# Fitting a minibinder to the helices of FlgN

How does a small protein cover an oily surface that has charges scattered along its edges? Nonpolar side chains must fit closely enough to displace water, while polar groups need either a partner or access to solvent. That is the problem posed by this largely helical site on the flagella synthesis protein FlgN from Ectothiorhodospiraceae.

The target sequence, which may be one domain of the protein: MTMTAVEPAIVDALQRCSDCAQSVMAVLRRERALLDERDAEGLTALMPEKLEALSALEKAEQQRAEAAKALGYPAGPEGMQRLLKDHEQPELEAAWRALTDQLRTLQTTNEANGRLIHRSLEQTSEVLAILTGGGAGTPATYGSDGIQGSRVTAGQGGVGRSITRA

The starting 78-residue minibinder: MSIKEELKKKLKKIEEFASKPKRDSPEWKEIKEFYKNFPAKLDSLSEEDAKDKEILLMALLIFGYYYGLDFFKEILKN

Computed backbone of the complex, before any changes:
Amino acid sequence: MTMTAVEPAIVDALQRCSDCAQSVMAVLRRERALLDERDAEGLTALMPEKLEALSALEKAEQQRAEAAKALGYPAGPEGMQRLLKDHEQPELEAAWRALTDQLRTLQTTNEANGRLIHRSLEQTSEVLAILTGGGAGTPATYGSDGIQGSRVTAGQGGVGRSITRA
Amino acid sequence: MSIKEELKKKLKKIEEFASKPKRDSPEWKEIKEFYKNFPAKLDSLSEEDAKDKEILLMALLIFGYYYGLDFFKEILKN
């Protein structure tokens, strides 16, 4: 009886977590590409999708935690490890291990995107002043005129491709 | 209160949450709702506030990053 109840609920919850994690990864990859391109319109359109994907993953994780709790195990990784040991189902163990790997990859990817966002913020002097409580920012222009990222990161004052023709 | 003053307030609070992740707190839920609805509001900005659209976008990006940081830090406590 217990094994039948465990398999449907916890397996469904792990699958939902994995599907939601894939959606978050797709959003983070799109975010990275749009950040590299400095595509402000694309980033604006992406943000509701990112927040919704994160929210869906959060809800799926809550469902996994509740399923484990209903079987008498603590929420979180420690409880899952005990559940897996007690039920000895290789497919369930593989699903949990795969999900954990997905979540660690999401964490690393989000942190990498965060570093890129903070670098762009340092180049946007007015936002930096807001965050620092009023200090003057350095002049990095992130105007509506165009993509500046590749040229700014290269550190040249002139446009690199144009100069090569001279 | 101007959009810039409200933005400054929200960004400061987001920074506080980065050091003490509290994804269930009423304050965090309010911030999530604010930023979730904010991209749609970019089309209705006053002419004065529209000058700061890039800054508002950066605030959205910062919030999205901290939302993820808060969540992953919580569920990967190992």

All structures and effects on binding described here come from computer prediction, not from experiments. Each trial makes one or more swaps in the incumbent, the best design so far, and is compared with it. Swaps are always in the binder, and FlgN residues are marked as the target's.

## 1. Positions 45, 59 and 65

What happens with Leu45 to Tyr, Ala59 to Leu and Tyr65 to Ala? Leu45 and Ala59 have no steady target partners. Tyr65 lies against target Asn110, Gly114 and His118, with a backbone hydrogen bond to that asparagine.

Predicted binding is stronger, and this design becomes the incumbent. Ala65 keeps the hydrogen bond and touches target Tyr142, while Tyr45 and Leu59 make no steady contact. The binder shifts, bringing its Lys32 onto target Leu51 and its Tyr35 onto target Met47 and Leu51. Removing the ring may allow better seating, but no swap is tested separately.

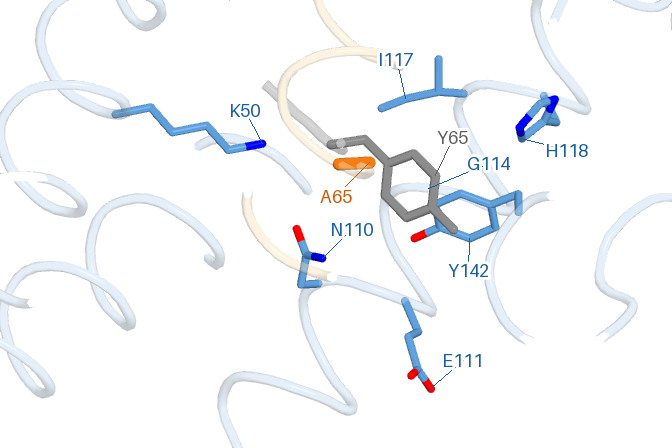
Tyr65 to Ala near target Asn110, Gly114, His118 and Tyr142, with the old side chain gray, the new one orange and target residues blue. Here and below, any dashes link polar atoms that lie close in one sampled model; only those that persist from model to model count as bonds in the text.

## 2. Positions 32, 57 and 65

How do Lys32 to Phe, Leu57 to Phe and Ala65 to Leu fare? Lys32 touches target Leu51, Leu57 meets target Ala40, Leu43 and Met47, and Ala65 contacts target Asn110 and Tyr142.

Predicted affinity falls sharply, and no reliable binding arrangement emerges. All three swaps add nonpolar bulk, which may disturb the existing fit.

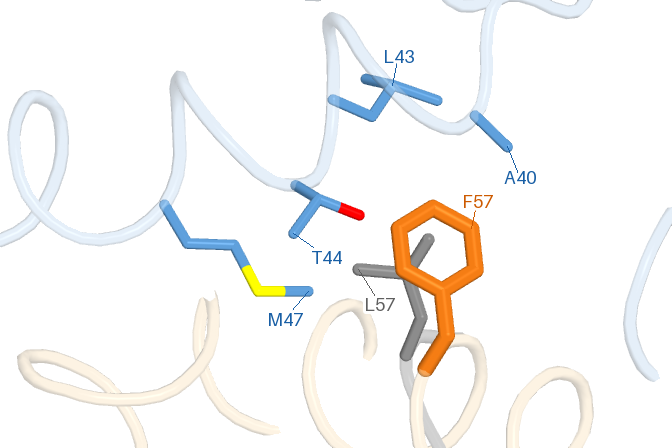
Leu57 to Phe beside target Ala40, Leu43, Thr44 and Met47.

## 3. Positions 38, 51 and 61

Phe38 rests on target Thr44 and Met47, Lys51 grazes target Thr124, and Leu61 sits against target Leu43, Met47 and Ile117. What follows from Phe38 to Tyr, Lys51 to His and Leu61 to His?

The variant scores far below the incumbent, and its placement is uncertain. Polar groups at 38 and 61 could be costly on this oily surface, though the swaps cannot be separated.

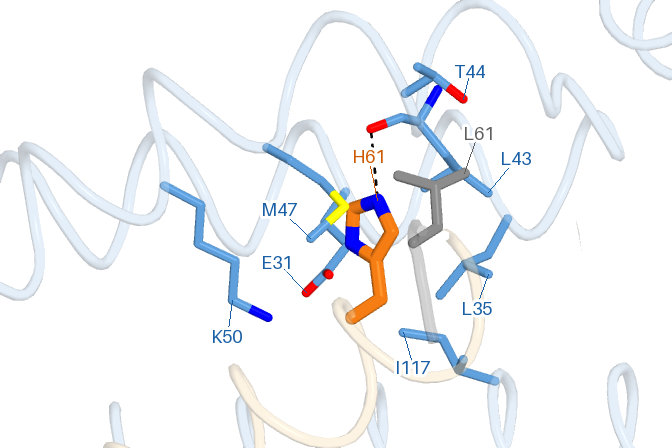
Leu61 to His among target Leu43, Met47 and Ile117.

## 4. Positions 35, 72 and 73

What about Tyr35 to Phe, Phe72 to Gly and Lys73 to Asp? Tyr35 covers target Met47 and Leu51. Phe72 lies on target Leu54, Leu103, Leu106 and Gln107, the last of which Lys73 brushes.

The combination is predicted to be very harmful, leaving no dependable model of the complex. Gly72 is a plausible cause, since it removes a well-packed ring and can loosen the binder's fourth helix.

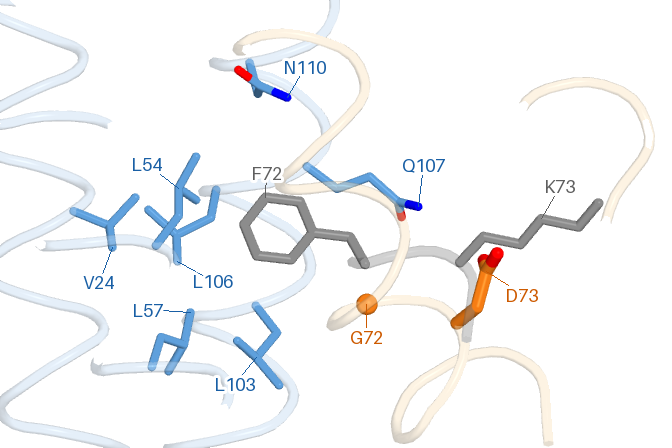
Phe72 to Gly and Lys73 to Asp near target Leu54, Leu103, Leu106 and Gln107.

## 5. Positions 11, 15 and 67

Leu11 and Glu15, in the binder's first helix, lack steady target contacts. Tyr67 touches target Leu54 and hydrogen-bonds to target Glu58. Where do Leu11 to Glu, Glu15 to Asp and Tyr67 to Ser lead?

Predicted binding is much weaker. The binder moves, and none of the new residues holds a steady contact. Serine is probably too short to replace the tyrosine, and Glu11 might also unsettle the fold.

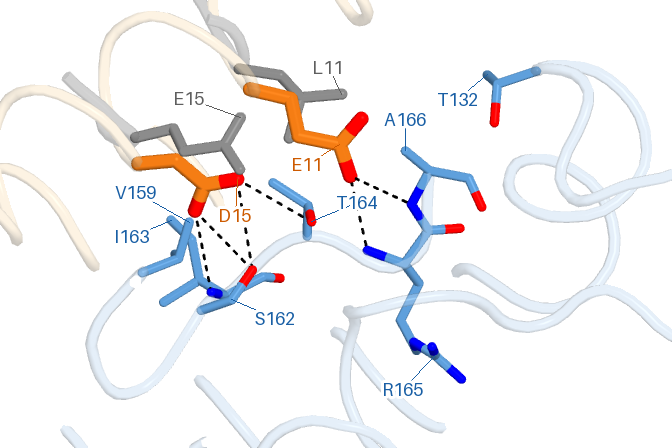
Glu15 to Asp and Leu11 to Glu, shown with target Ser162, Ile163 and Arg165.

## 6. Position 38

What does Phe38 to Ser do by itself? The ring, in the binder's third helix, rests on target Thr44 and Met47.

This swap is expected to reduce affinity greatly, and the binder can no longer be placed with confidence. Serine probably leaves a gap over the methionine. The earlier Tyr38 variant keeps a ring but adds polarity, so both results fit a preference for a large, wholly nonpolar side chain.

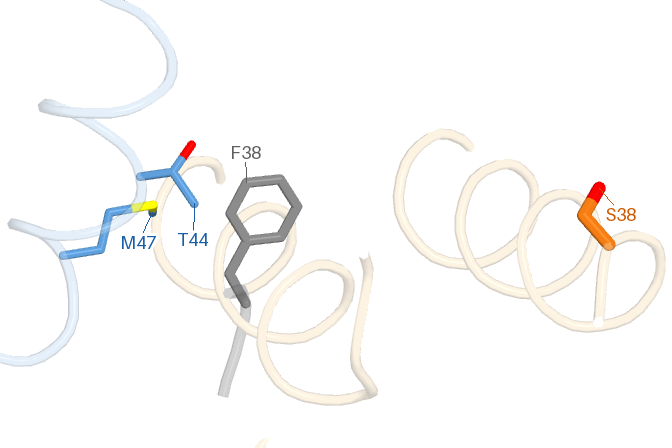
Phe38 to Ser, overlaid on the earlier pose beside target Thr44 and Met47.

## 7. Positions 55, 61 and 65

How does the interface respond to Ile55 to Ala, Leu61 to Glu and Ala65 to Leu? Ile55 touches target Thr124 and Val127, Leu61 meets target Leu43, Met47 and Ile117, and Ala65 contacts target Asn110 and Tyr142.

Predicted affinity falls steeply, with no trustworthy pose. Burying a carboxylate at 61 is a likely penalty, although lost packing at 55 or added bulk at 65 could contribute.

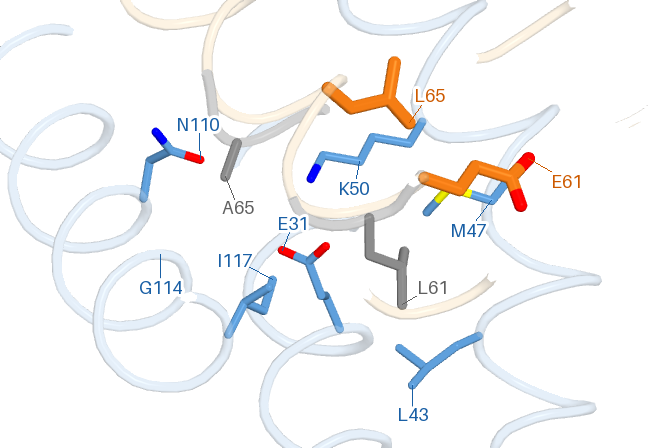
Leu61 to Glu and Ala65 to Leu near target Leu43, Met47, Asn110 and Ile117.

## 8. Positions 4, 61 and 76

Lys4 has no steady partner, Leu61 faces target Leu43, Met47 and Ile117, and Leu76 lies along target Leu103, Arg104 and Gln107. What comes of Lys4 to Pro, Leu61 to Phe and Leu76 to Lys?

The design scores well below the incumbent, and the prediction settles on no clear arrangement. Each swap offers an explanation: proline can disrupt a helix, phenylalanine may be too wide, and lysine brings positive charge near target Arg104.

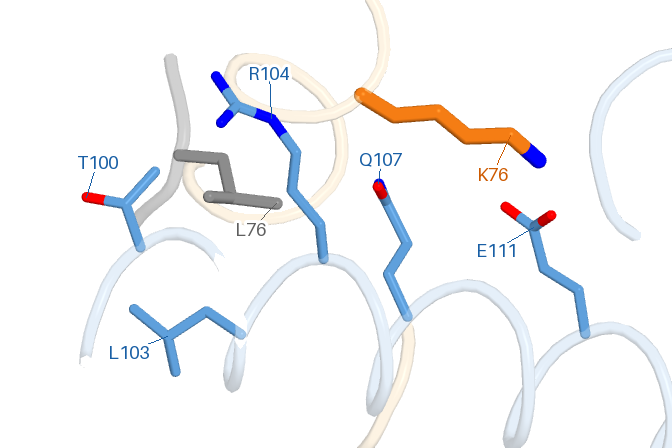
Leu76 to Lys, overlaid on the earlier pose beside target Leu103, Arg104 and Gln107.

## 9. Position 7

Leu7, in the first helix, makes no steady contact with FlgN. What is the effect of Leu7 to Asn?

The swap is predicted to be very harmful. Asn7 also lacks a partner, but the binder shifts and its Phe71 gains contact with target Glu61. These contacts do not explain the loss; the leucine may support the binder's own fold.

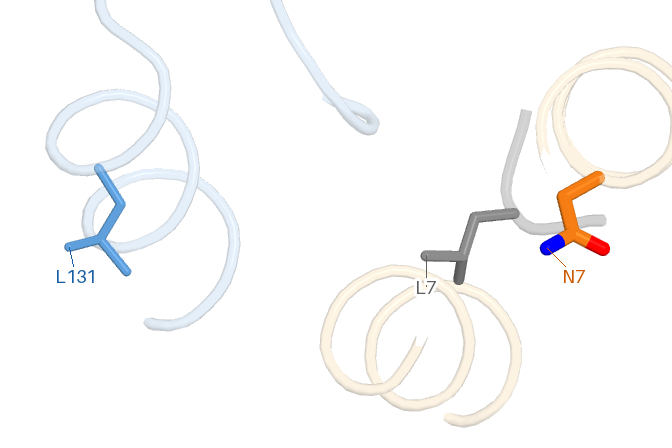
Leu7 to Asn, shown with target Leu131.

## 10. Positions 42, 66 and 78

What results from Leu42 to Ser, Tyr66 to Leu and Asn78 to Tyr? Leu42 touches target Thr44, Tyr66 leans on target Tyr142, and the terminal Asn78 has no steady partner.

Predicted binding is far weaker, and the geometry of the complex is left in doubt. Lost packing at 42 or 66 could be responsible, but neither is isolated.

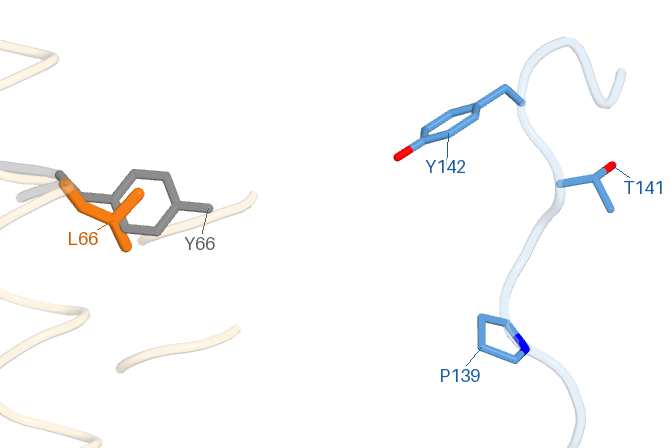
Tyr66 to Leu near target Pro139, Thr141 and Tyr142.

## 11. Position 61

How does Leu61 to Tyr fare alone? The leucine, in the fourth helix, nestles against target Leu43, Met47 and Ile117.

Predicted affinity drops heavily, and no convincing pose remains. Here the loss belongs to one position. Together with the His, Glu and Phe variants, it suggests that this patch suits a compact aliphatic side chain better than a ring or a charge.

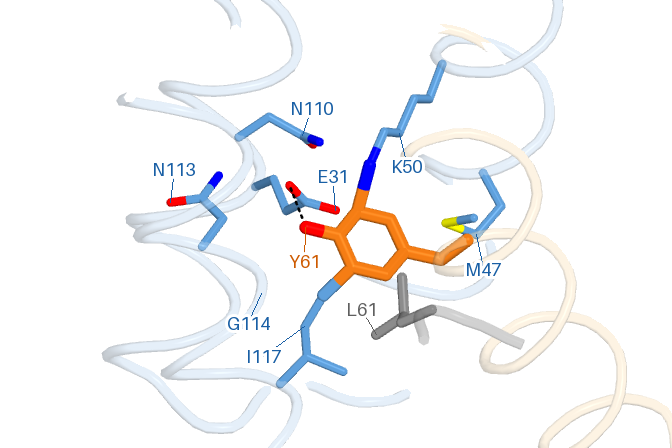
Leu61 to Tyr beside target Met47, Lys50 and Ile117.

## 12. Positions 15, 57 and 61

Glu15 has no steady partner. Leu57 and Leu61 share target Leu43 and Met47, and also reach target Ala40 and Ile117, respectively. What happens with Glu15 to Ile, Leu57 to Phe and Leu61 to Arg?

Together they are expected to reduce affinity severely, and the binder's position becomes uncertain. A long, charged arginine probably suits the oily patch poorly. Phe57 again appears alongside other swaps, so its own effect is unknown.

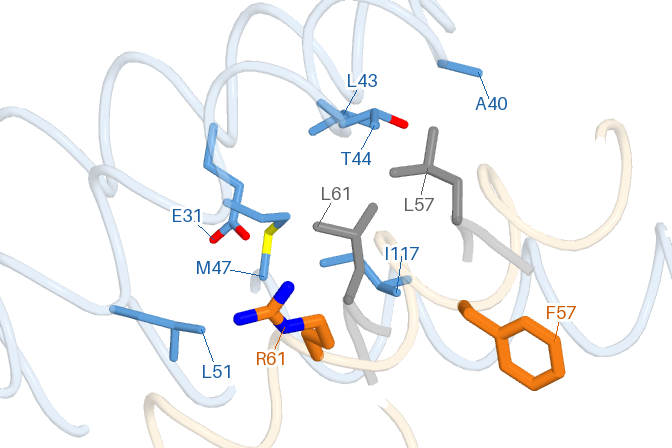
Leu61 to Arg and Leu57 to Phe near target Ala40, Leu43, Met47 and Ile117.

## 13. Position 62

Ile62, in the fourth helix, lies against target Ile117, His118 and Leu121. What does Ile62 to Leu change?

Predicted affinity rises, making this the new incumbent. Leu62 touches the same residues, so the contacts alone do not explain the gain. Leucine branches farther from the backbone and generally favors helices more than isoleucine does, which may improve the fit or steady the helix.

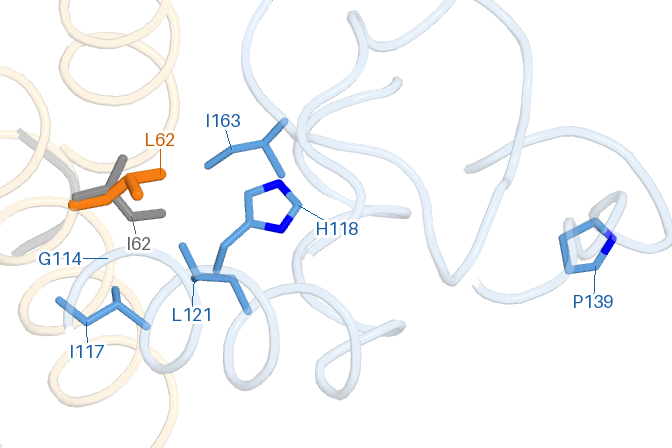
Ile62 to Leu beside target Ile117, His118 and Leu121.

## 14. Positions 11, 23 and 61

What follows from Leu11 to Ser, Arg23 to Glu and Leu61 to Tyr? Leu11 has no steady partner, the loop residue Arg23 forms a salt bridge with target Glu58, and Leu61 contacts target Leu43, Met47 and Ile117.

This variant scores far below the incumbent and yields no reliable pose. Tyr61 may be enough, given its earlier result alone. Glu23 could add to the cost by replacing attraction with repulsion.

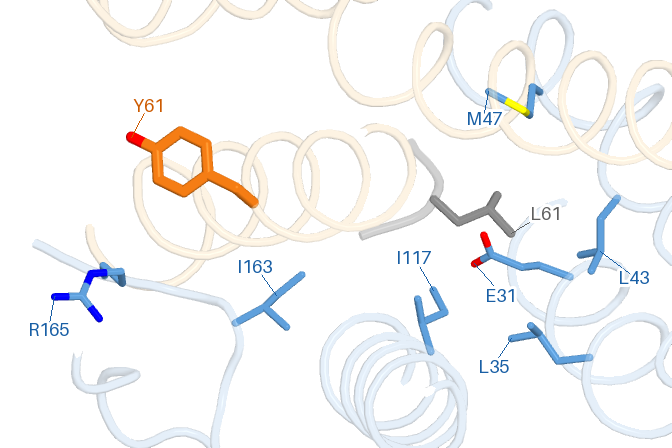
Leu61 to Tyr, overlaid on the earlier pose among target Leu43, Met47 and Ile117.

## 15. Position 10

Lys10 sits in the first helix without a steady target contact. How does Lys10 to Arg compare?

Predicted binding is much weaker, and the complex cannot be modelled with confidence. The charge is unchanged, and the contacts offer no explanation.

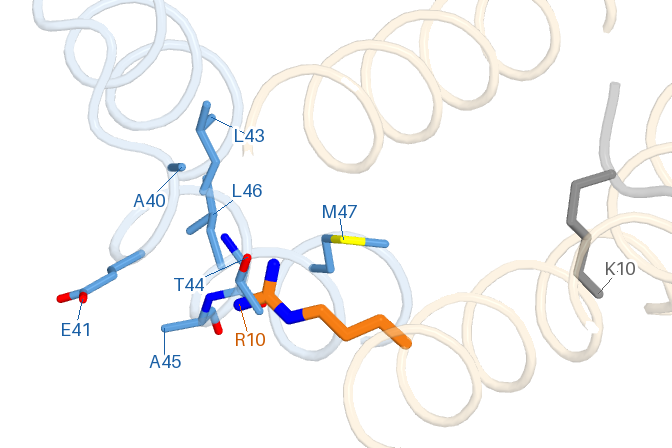
Lys10 to Arg, overlaid on the earlier pose with target Ala40, Leu43, Thr44 and Met47.

## 16. Positions 60, 64 and 69

Where do Leu60 to Gly, Gly64 to Ile and Leu69 to Glu lead? Leu60 rests on target Met47, Gly64 only grazes target Lys50 and Asn110, and Leu69 touches target Glu111.

The set is predicted to be helpful and is carried forward as the incumbent. Ile64 settles against target Lys50 and Leu51, Gly60 just brushes target Met47, and Glu69 sits near the like-charged target Glu111. Elsewhere, binder Trp28 replaces Lys32 on target Leu51, Lys77 reaches target Pro77, Leu57 leaves target Met47, and Asp24 approaches the like-charged target Glu58. Moving bulk from 60 to 64, one helical turn along, may outweigh the repulsions, but no single swap can take the credit.

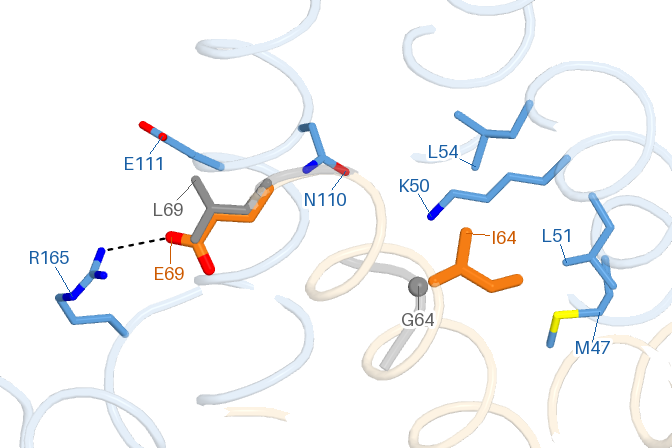
Leu69 to Glu and Gly64 to Ile near target Lys50, Leu51, Asn110 and Glu111.

## 17. Positions 18, 54 and 59

Ala18 skims target Ser162, Glu54 touches target Ala40, and Leu59 now lies on target Leu121. What about Ala18 to Val, Glu54 to Thr and Leu59 to Asn?

Predicted affinity falls a long way, with no clear placement for the binder. Asn59 would put a polar amide against a leucine, and all three replacements favor helices less, so several causes are possible.

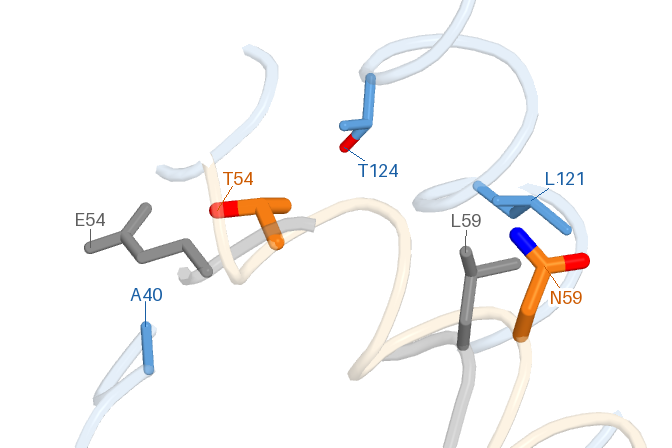
Leu59 to Asn and Glu54 to Thr near target Ala40, Leu121 and Thr124.

## 18. Position 76

What does Leu76 to Arg do alone? The leucine, at the end of the fourth helix, lies along target Leu103, Arg104 and Gln107.

The swap is predicted to be very harmful, and no dependable pose is found. As with the earlier lysine, a positive side chain probably packs poorly on target Leu103 and may be repelled by target Arg104.

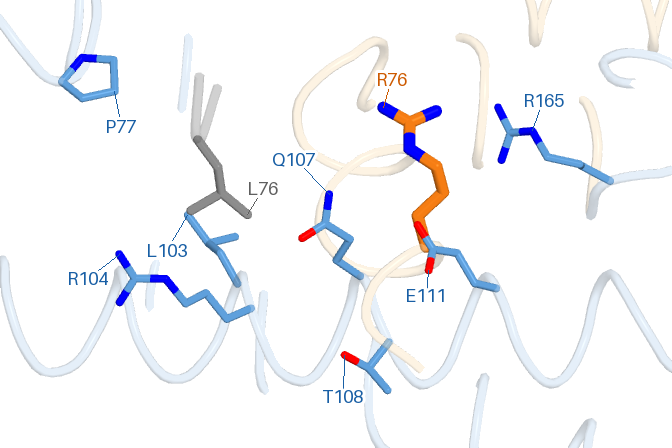
Leu76 to Arg, overlaid on the earlier pose beside target Leu103, Arg104 and Gln107.

## What the predictions favor

The best design overall comes from trial 16 and keeps the swaps of trials 1 and 13. It scores far above the starting design, and its interface is predicted with confidence.

Its sequence: MSIKEELKKKLKKIEEFASKPKRDSPEWKEIKEFYKNFPAKLDSYSEEDAKDKEILLMLGLLFIAYYGEDFFKEILKN

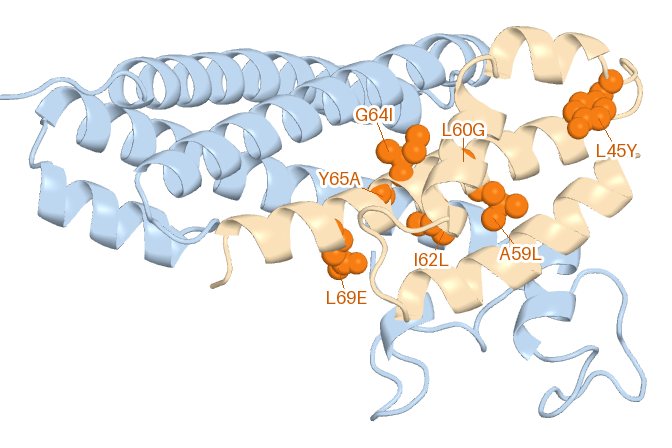
The final complex, with the target pale blue, the binder pale orange and side chains that differ from the start as orange spheres.

The predictions favor a long, mostly nonpolar face on the binder's fourth helix. Leu61 suits target Leu43, Met47 and Ile117, and leucine is preferred to isoleucine at 62, against target Ile117, His118 and Leu121. Leu76 covers target Leu103, while Phe38, from the third helix, covers target Thr44 and Met47. Single swaps support all four choices.

The evidence is less direct for nonpolar side chains at 55, 57, 58, 59 and 64, and for the rings of Phe71 and Phe72. Ala65, whose backbone hydrogen-bonds to target Asn110, and Gly60 both arrive with other swaps. Hydrogen bonds from Tyr67 to target Glu58 and from Tyr66 to the backbone of target Ile163 add polar anchoring.

The predictions argue against rings or charges at 61, positive charge at 76 and a small polar residue at 38. They also warn against assuming that residues without target contacts, such as Leu7 and Lys10, are free to change. What this site appears to want is closely fitted nonpolar packing on a well-supported helix, with hydrogen bonds at its edges.